# Mutations in a minibinder designed against the molybdopterin synthase sulfur carrier subunit

The starting design was a 67-residue minibinder that laid one face of its β-sheet against the molybdopterin synthase sulfur carrier subunit from Pseudomonadota. All structures and outcomes described here are predictions from a structural model, plausible but untested by experiment.

Target sequence: MINVLFFAQVRELVGSAGLTVDGEYATVEALRAALAAKGERWTLALESGRLLAAVNQTLVSPQHPLHSGDEVAFFPPVTGG

Starting design: MEEKPLTREEAYAEIDRLKKKDPARLLLVPVIDDNGNTSYWAIFDNEDGSSIYIIIAEDSVFLYIMR

Backbone model:
């Protein structure tokens, strides 16, 4: 079970602050892709080129492994400066 | 996007205030760029859809409001 959180524009596009997923996902990218497939606004919100991810409050690459009990946050980068 | 500089003391005080206001809306994460430079990001989502970013870098501290 993974606790997923969405911040900033990602939260606004998805329409939710988060969810819990029970599936087994090997990496952050596997989780992102599964969530992106849920519908059009999910695909837009989680577009890989505009998305950062943190696992347990540490910024990670899409290849970072996931384990049961992890907290995964998705958020956009800052574009100013 | 609105931005203003802060001191480190002001940034930490604001992070503490946001944490007390609603810790579930606050993300705290270190960010390392391609050159190995580290910054600390605090992202807080207001109920009106705007977001506060507090970015604490080695030489600068800024607060951004993103609508």
């Amino acid at each position: 079970m993974i606790n997923v959180l969405f911040f900033a524009q990602v939260r606004e596009l998805v329409g939710s602050a988060g969810l819990t997923v029970d599936g087994e996902y090997a990496t952050v990218e596997a989780l992102r892709a599964a969530l992106a497939a849920k519908g059009e606004r999910w695909t837009l919100a989680l577009e890989s080129g505009r998305l950062l991810a943190a696992v347990n409050q540490t910024l990670v690459s899409p290849q970072h492994p996931l384990h049961s009990g992890d907290e995964v946050a998705f958020f956009p980068p800052v574009t100013g400066g | 996007m609105e931005e203003k500089p802060l001191t480190r003391e002001e940034a930490y005080a604001e992070i503490d205030r946001l944490k007390k206001k609603d810790p579930a809306r606050l993300l705290l994460v270190p960010v390392i760029d391609d050159n190995g430079n580290t910054s600390y990001w605090a992202i807080f989502d207001n109920e009106d859809g705007s977001s506060i970013y507090i970015i604490i870098a080695e030489d600068s501290v800024f607060l951004y409001i993103m609508r």

Binder Leu27 and Ile43 covered target Phe7 and Phe75, while binder Val29 and Val31 met the target loop spanning Gln57 to Leu59. Binder Trp41 and Tyr53 lay against the target's tail around Val78. Binder Asp45 formed a salt bridge with target Arg11 and a hydrogen bond to the backbone of target Ala8.

Each mutant was made from, and compared with, the template: the best design up to that point.

## L28N and Y53W

Together, L28N and Y53W left predicted affinity about the same, and neither was kept. Binder residue 28 only grazed target Gln57 in either form. Binder Trp53 still packed on target Ala8 and Val78 and added Pro76 and Pro77, but lost the tyrosine's hydrogen bond to the Pro76 backbone. Broader packing may have offset that loss.

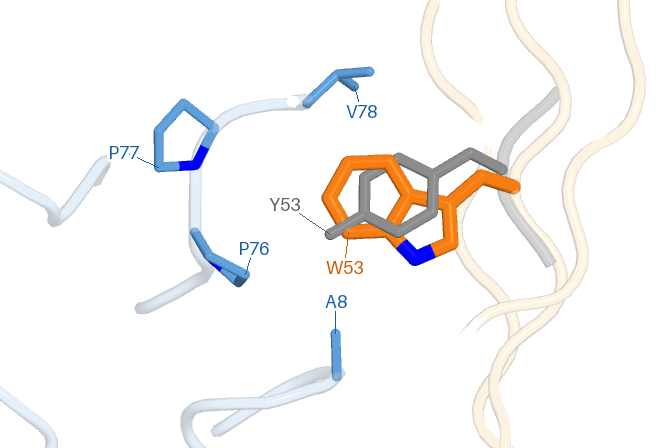
Y53W is shown with the old side chain gray, the new one orange, and target Ala8, Pro76, Pro77 and Val78 blue. In every panel, a dashed line is a polar contact in that particular model; some don't hold up in repeat predictions, and the text doesn't count them.

## V29I

V29I had an essentially neutral predicted effect and was not retained. The longer side chain gained target Ala54 and Phe75 but left Gln57. Meanwhile, binder Trp41 gained target Leu59 and lost Pro77 and Val78, so the changes may have cancelled out.

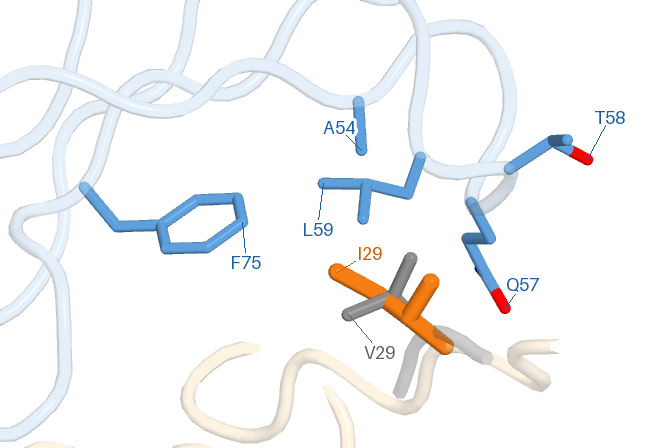
V29I is shown with target Ala54, Gln57, Thr58, Leu59 and Phe75.

## L27F

With L27F, predicted affinity fell sharply. Binder Leu27 had fitted against target Phe7, Ala73 and Phe75, whereas the mutant could not be placed reliably. A rigid aromatic ring probably suited this patch less well than leucine.

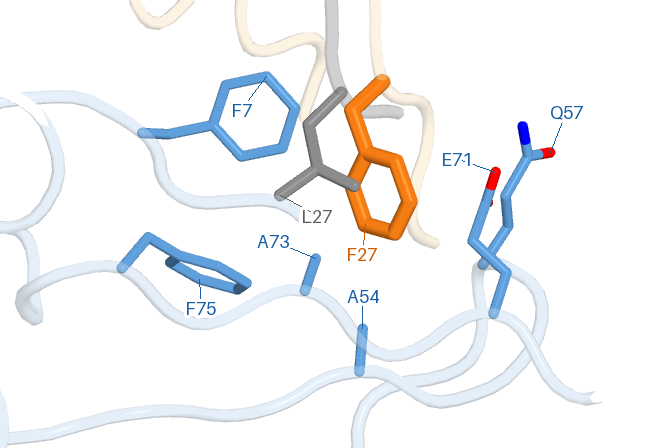
L27F is shown among target residues including Phe7, Ala73 and Phe75.

## I43P and Y64E

The mutant carrying I43P and Y64E was far less likely to bind, by the model, and its position on the target was uncertain. Binder Ile43 had covered target Phe7 and Phe75, while binder Tyr64 only brushed target Gly80. Proline may have disrupted both the strand and its packing, although neither mutation was tested alone.

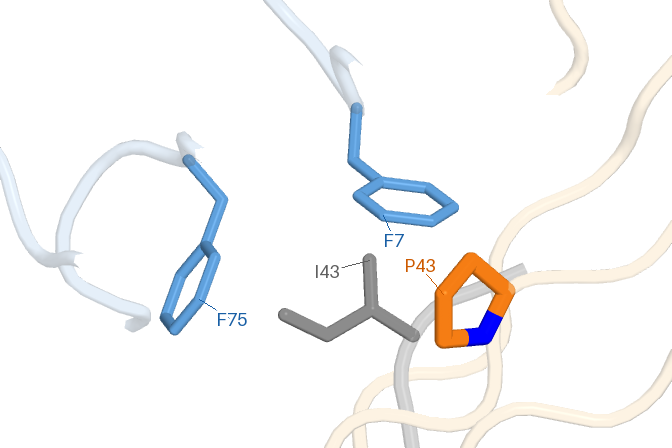
I43P is shown beside target Phe7 and Phe75.

## N46I

N46I greatly decreased predicted affinity and left no dependable model of the complex. Binder Asn46 had hydrogen-bonded to target Arg11 through its backbone, which isoleucine could in principle also do, so the contacts did not explain the loss.

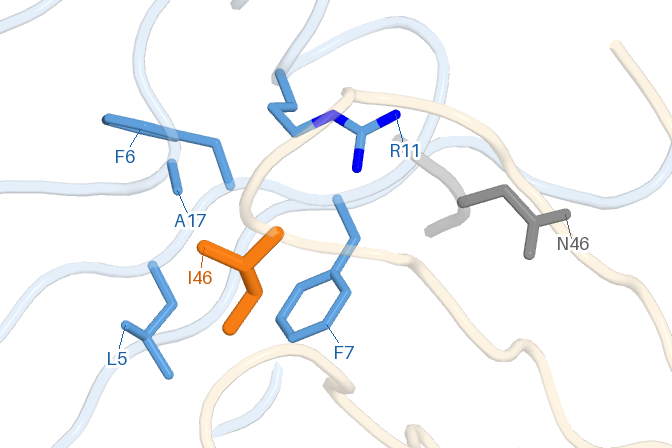
N46I is overlaid on the template's pose near target Leu5, Phe6, Phe7 and Arg11.

## L28Y and V29Y

The predicted effect of L28Y with V29Y was strongly negative, and no convincing binding arrangement emerged. Binder Val29 had rested on target Gln57, Thr58 and Leu59, while binder Leu28 scarcely reached the target. Tyrosine may have been too bulky at position 29, but either mutation could have contributed.

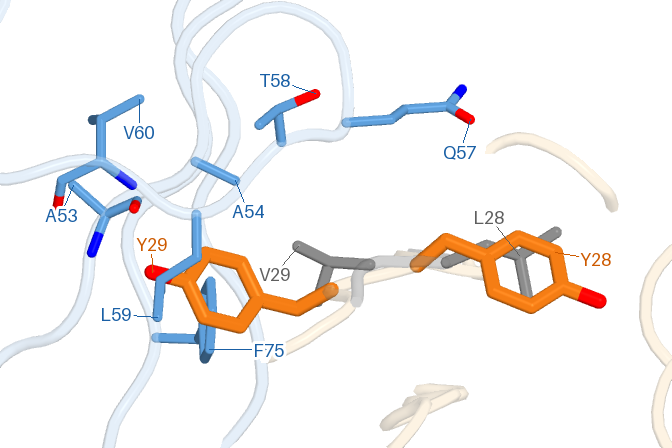
L28Y and V29Y are overlaid on the template's pose near target Ala54, Gln57, Thr58, Leu59 and Phe75.

## W41Y and D45M

Combining W41Y and D45M caused a large fall in predicted affinity, leaving the binder's placement unresolved. Binder Trp41 had spanned target Leu52, Phe75, Pro77 and Val78, and tyrosine offered less surface. Methionine could not reproduce the salt bridge to target Arg11. The two effects could not be separated.

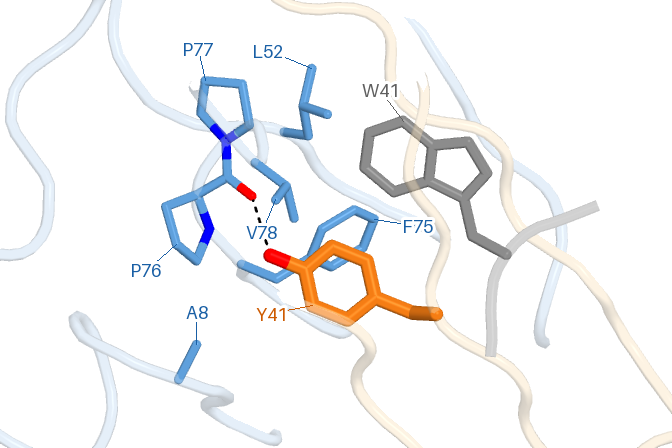
W41Y is shown with target Leu52, Phe75, Pro77 and Val78.

## D45K

D45K alone made binding much less likely, by the model, with no trustworthy pose. It put a positive charge where binder Asp45 had paired with target Arg11 and bonded to the target Ala8 backbone. Loss of those interactions, perhaps compounded by repulsion, was the likely cause.

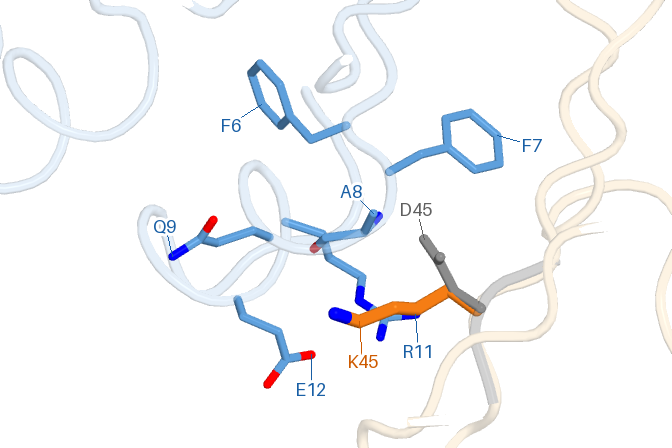
D45K is overlaid on the template's pose near target Phe7, Ala8, Arg11 and Glu12.

## L28P and V31A

With L28P and V31A, predicted affinity rose, and this mutant became the template. Binder Pro28 packed against target Gln57, which leucine had only skimmed, and the smaller binder Ala31 still reached target Leu59. Binder Trp41 lost contact with target Pro77. A closer fit along the target loop may explain the gain, though neither mutation could be credited individually.

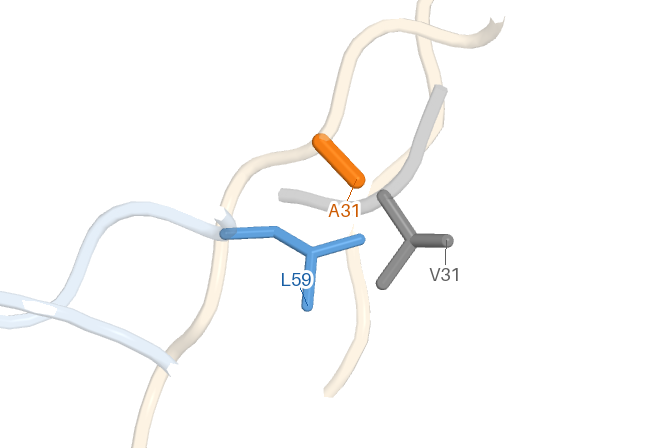
V31A is shown beside target Leu59.

## R25Q and D45A

R25Q paired with D45A lowered predicted affinity steeply, and the complex could not be modelled with confidence. Replacing binder Arg25 removed a like charge near target Arg11, but replacing binder Asp45 removed that arginine's salt-bridge partner. Any relief of repulsion was apparently outweighed.

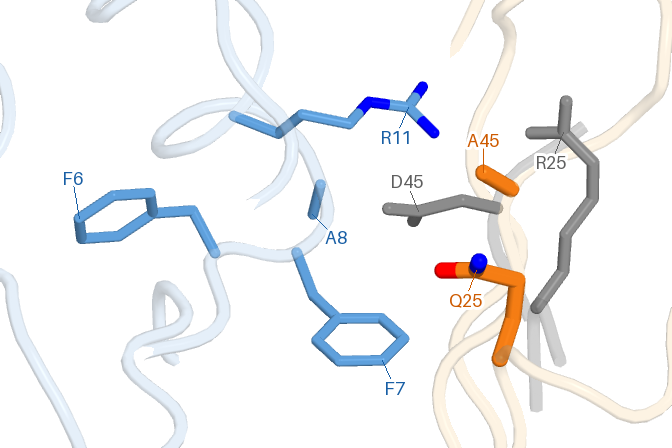
R25Q and D45A are overlaid on the template's pose near target Phe6, Phe7, Ala8 and Arg11.

## G49Y

G49Y had a large negative predicted effect and yielded no reliable placement. Binder Gly49 had made only glancing contact with target Glu12, which explained little. The site may have lacked room for a ring or depended on glycine's backbone freedom.

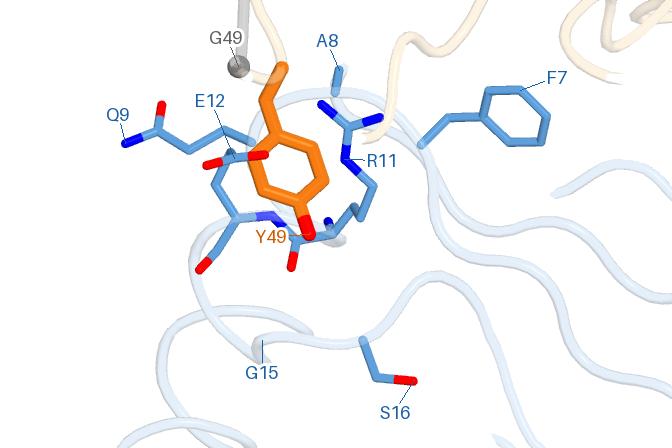
G49Y is overlaid on the template's pose near target Gln9, Arg11 and Glu12.

## D45L

After D45L, predicted affinity decreased greatly and the binding geometry was uncertain. Leucine resembles aspartate in shape but could make neither polar bond to target Ala8 and Arg11. Together with D45K, this suggested that the position needed its carboxylate.

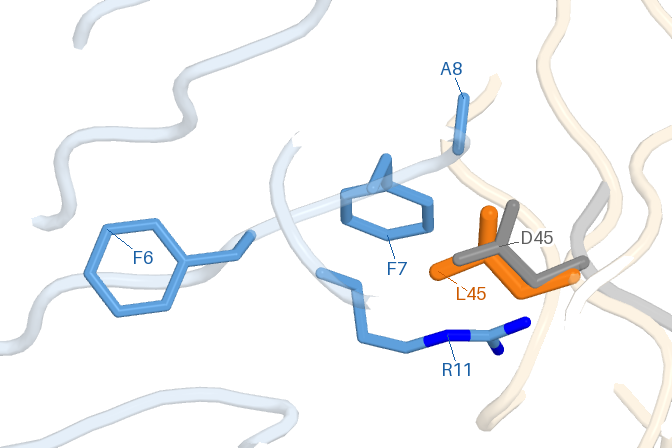
D45L is overlaid on the template's pose near target Phe6, Phe7, Ala8 and Arg11.

## V29I alongside Pro28 and Ala31

Repeated on the template carrying Pro28 and Ala31, V29I increased predicted affinity and was carried forward. Here binder Val29 had touched only target Leu59 and Phe75; isoleucine kept both and added Ala54, Gln57 and Thr58. Binder Met1 also reached target Val78. Because the same mutation had earlier been neutral, its value seemed to depend on its neighbours.

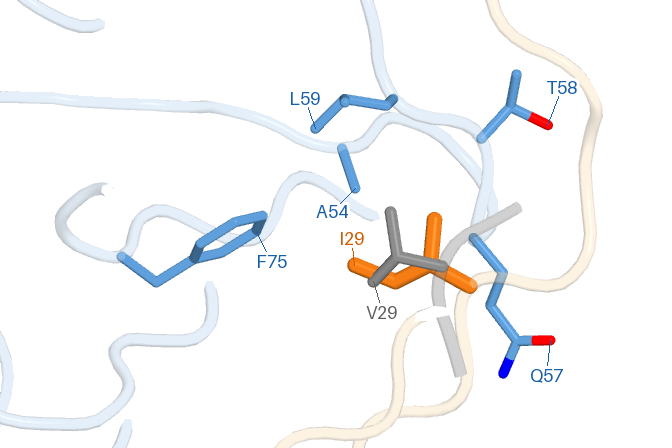
V29I is shown against target Ala54, Gln57, Thr58, Leu59 and Phe75.

## P30K

P30K produced a large rise in predicted affinity and joined the template. Binder Pro30 had merely rested on target Gln57, whereas Lys30 formed backbone-to-backbone hydrogen bonds with target Gln57 and Leu59. Proline lacks an amide hydrogen, so the gain probably came from freeing the strand to pair with the target, more than from lysine's charge. Binder Ala31 and Trp41 also gained packing on target Leu59, while binder Ile29 lost target Thr58.

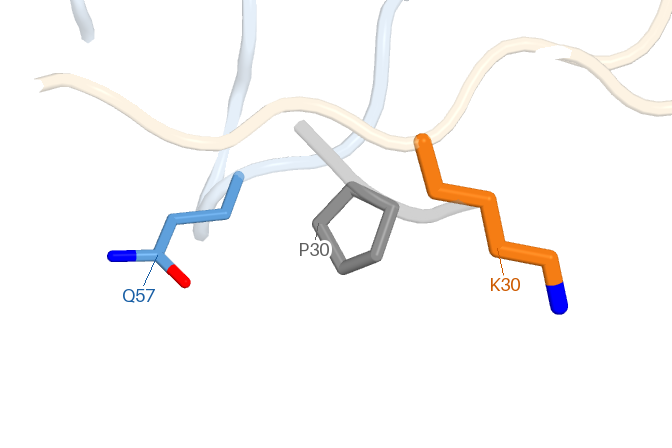
P30K is shown beside target Gln57.

## L27F alongside Lys30

On the template containing Lys30, L27F decreased predicted affinity and was discarded. The ring kept target Phe7 and Ala73 and reached Leu5, Gln57 and Glu71, but lost Phe75. Touching more residues apparently did not make up for leucine's fit against both target phenylalanines.

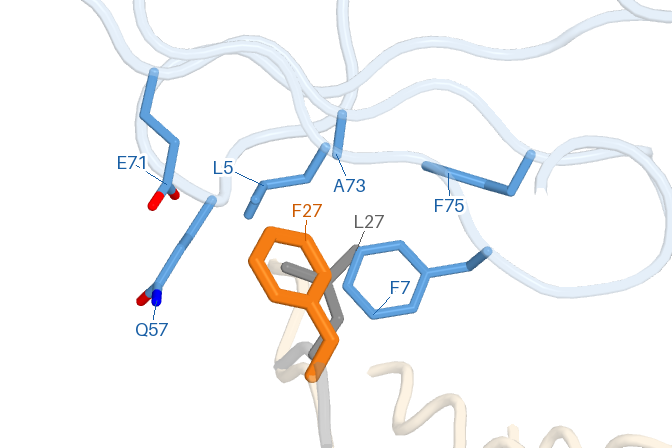
L27F is shown with target Leu5, Phe7, Gln57, Glu71, Ala73 and Phe75.

## L27M and N46W

L27M with N46W made the design far less likely to bind, by the model. Binder Met27 kept target Phe7 and Ala73 but, like phenylalanine, lost Phe75. Binder residue 46 had no persistent target contact in either this template or the mutant. The lost packing may have mattered, but the earlier N46I result suggested that replacing Asn46 could also be costly.

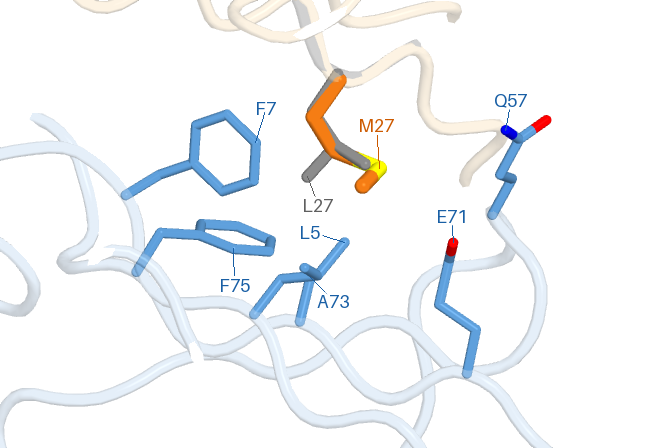
L27M is shown among target residues including Phe7, Ala73 and Phe75.

## D16E and I29V

Introducing D16E and I29V barely changed predicted affinity, so the template stood. Binder residue 16, in the helix, made no lasting target contact in either form. Binder Val29 touched the same target residues as Ile29: Ala54, Leu59 and Phe75. With the neighbouring backbone bonds in place, the extra carbon may have mattered less.

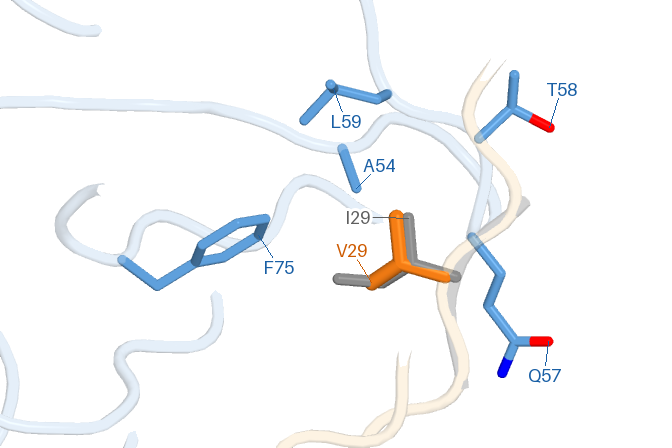
I29V is shown with target Ala54, Gln57, Thr58, Leu59 and Phe75.

## The design with L28P, V29I, P30K and V31A

The best design carried L28P, V29I, P30K and V31A, all in the binder's second strand. Its predicted affinity was far higher than that of the starting design, and its interface was modelled with confidence.

Final design: MEEKPLTREEAYAEIDRLKKKDPARLLPIKAIDDNGNTSYWAIFDNEDGSSIYIIIAEDSVFLYIMR

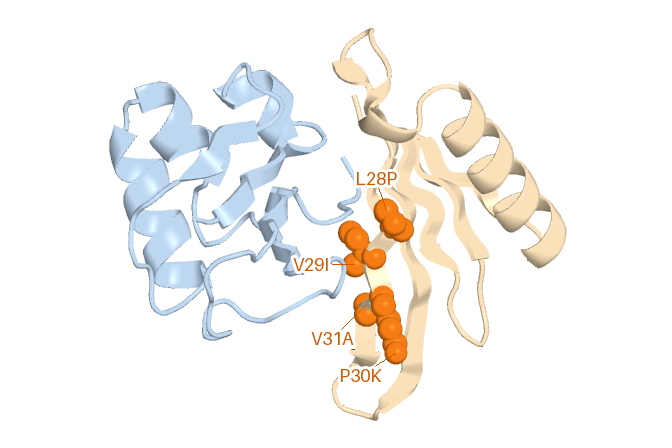
The final complex is shown with the target pale blue, the binder pale orange, and the side chains changed from the start as orange spheres.

The predictions favored a binder strand able to hydrogen-bond to the backbone of target Gln57 and Leu59. This went with lysine in place of proline at binder position 30, although proline suited position 28, alongside isoleucine or valine at 29 and alanine at 31. They also favored retaining aliphatic Leu27 and Ile43 over target Phe7 and Phe75, and the Asp45 carboxylate facing target Arg11 and Ala8. The binder's aromatic residues completed the interface, with Trp41 on target Leu52, Leu59 and Phe75, and Tyr53 on target Ala8, Pro76 and Val78.

The clearest changes to avoid, by the model, were loss of the binder's acid at 45, phenylalanine at 27, and bulky hydrophobic replacements for Asn46 or Gly49. Methionine at 27, tyrosine at 29 and proline at 43 were also suspect, but were tested only in combination with other mutations.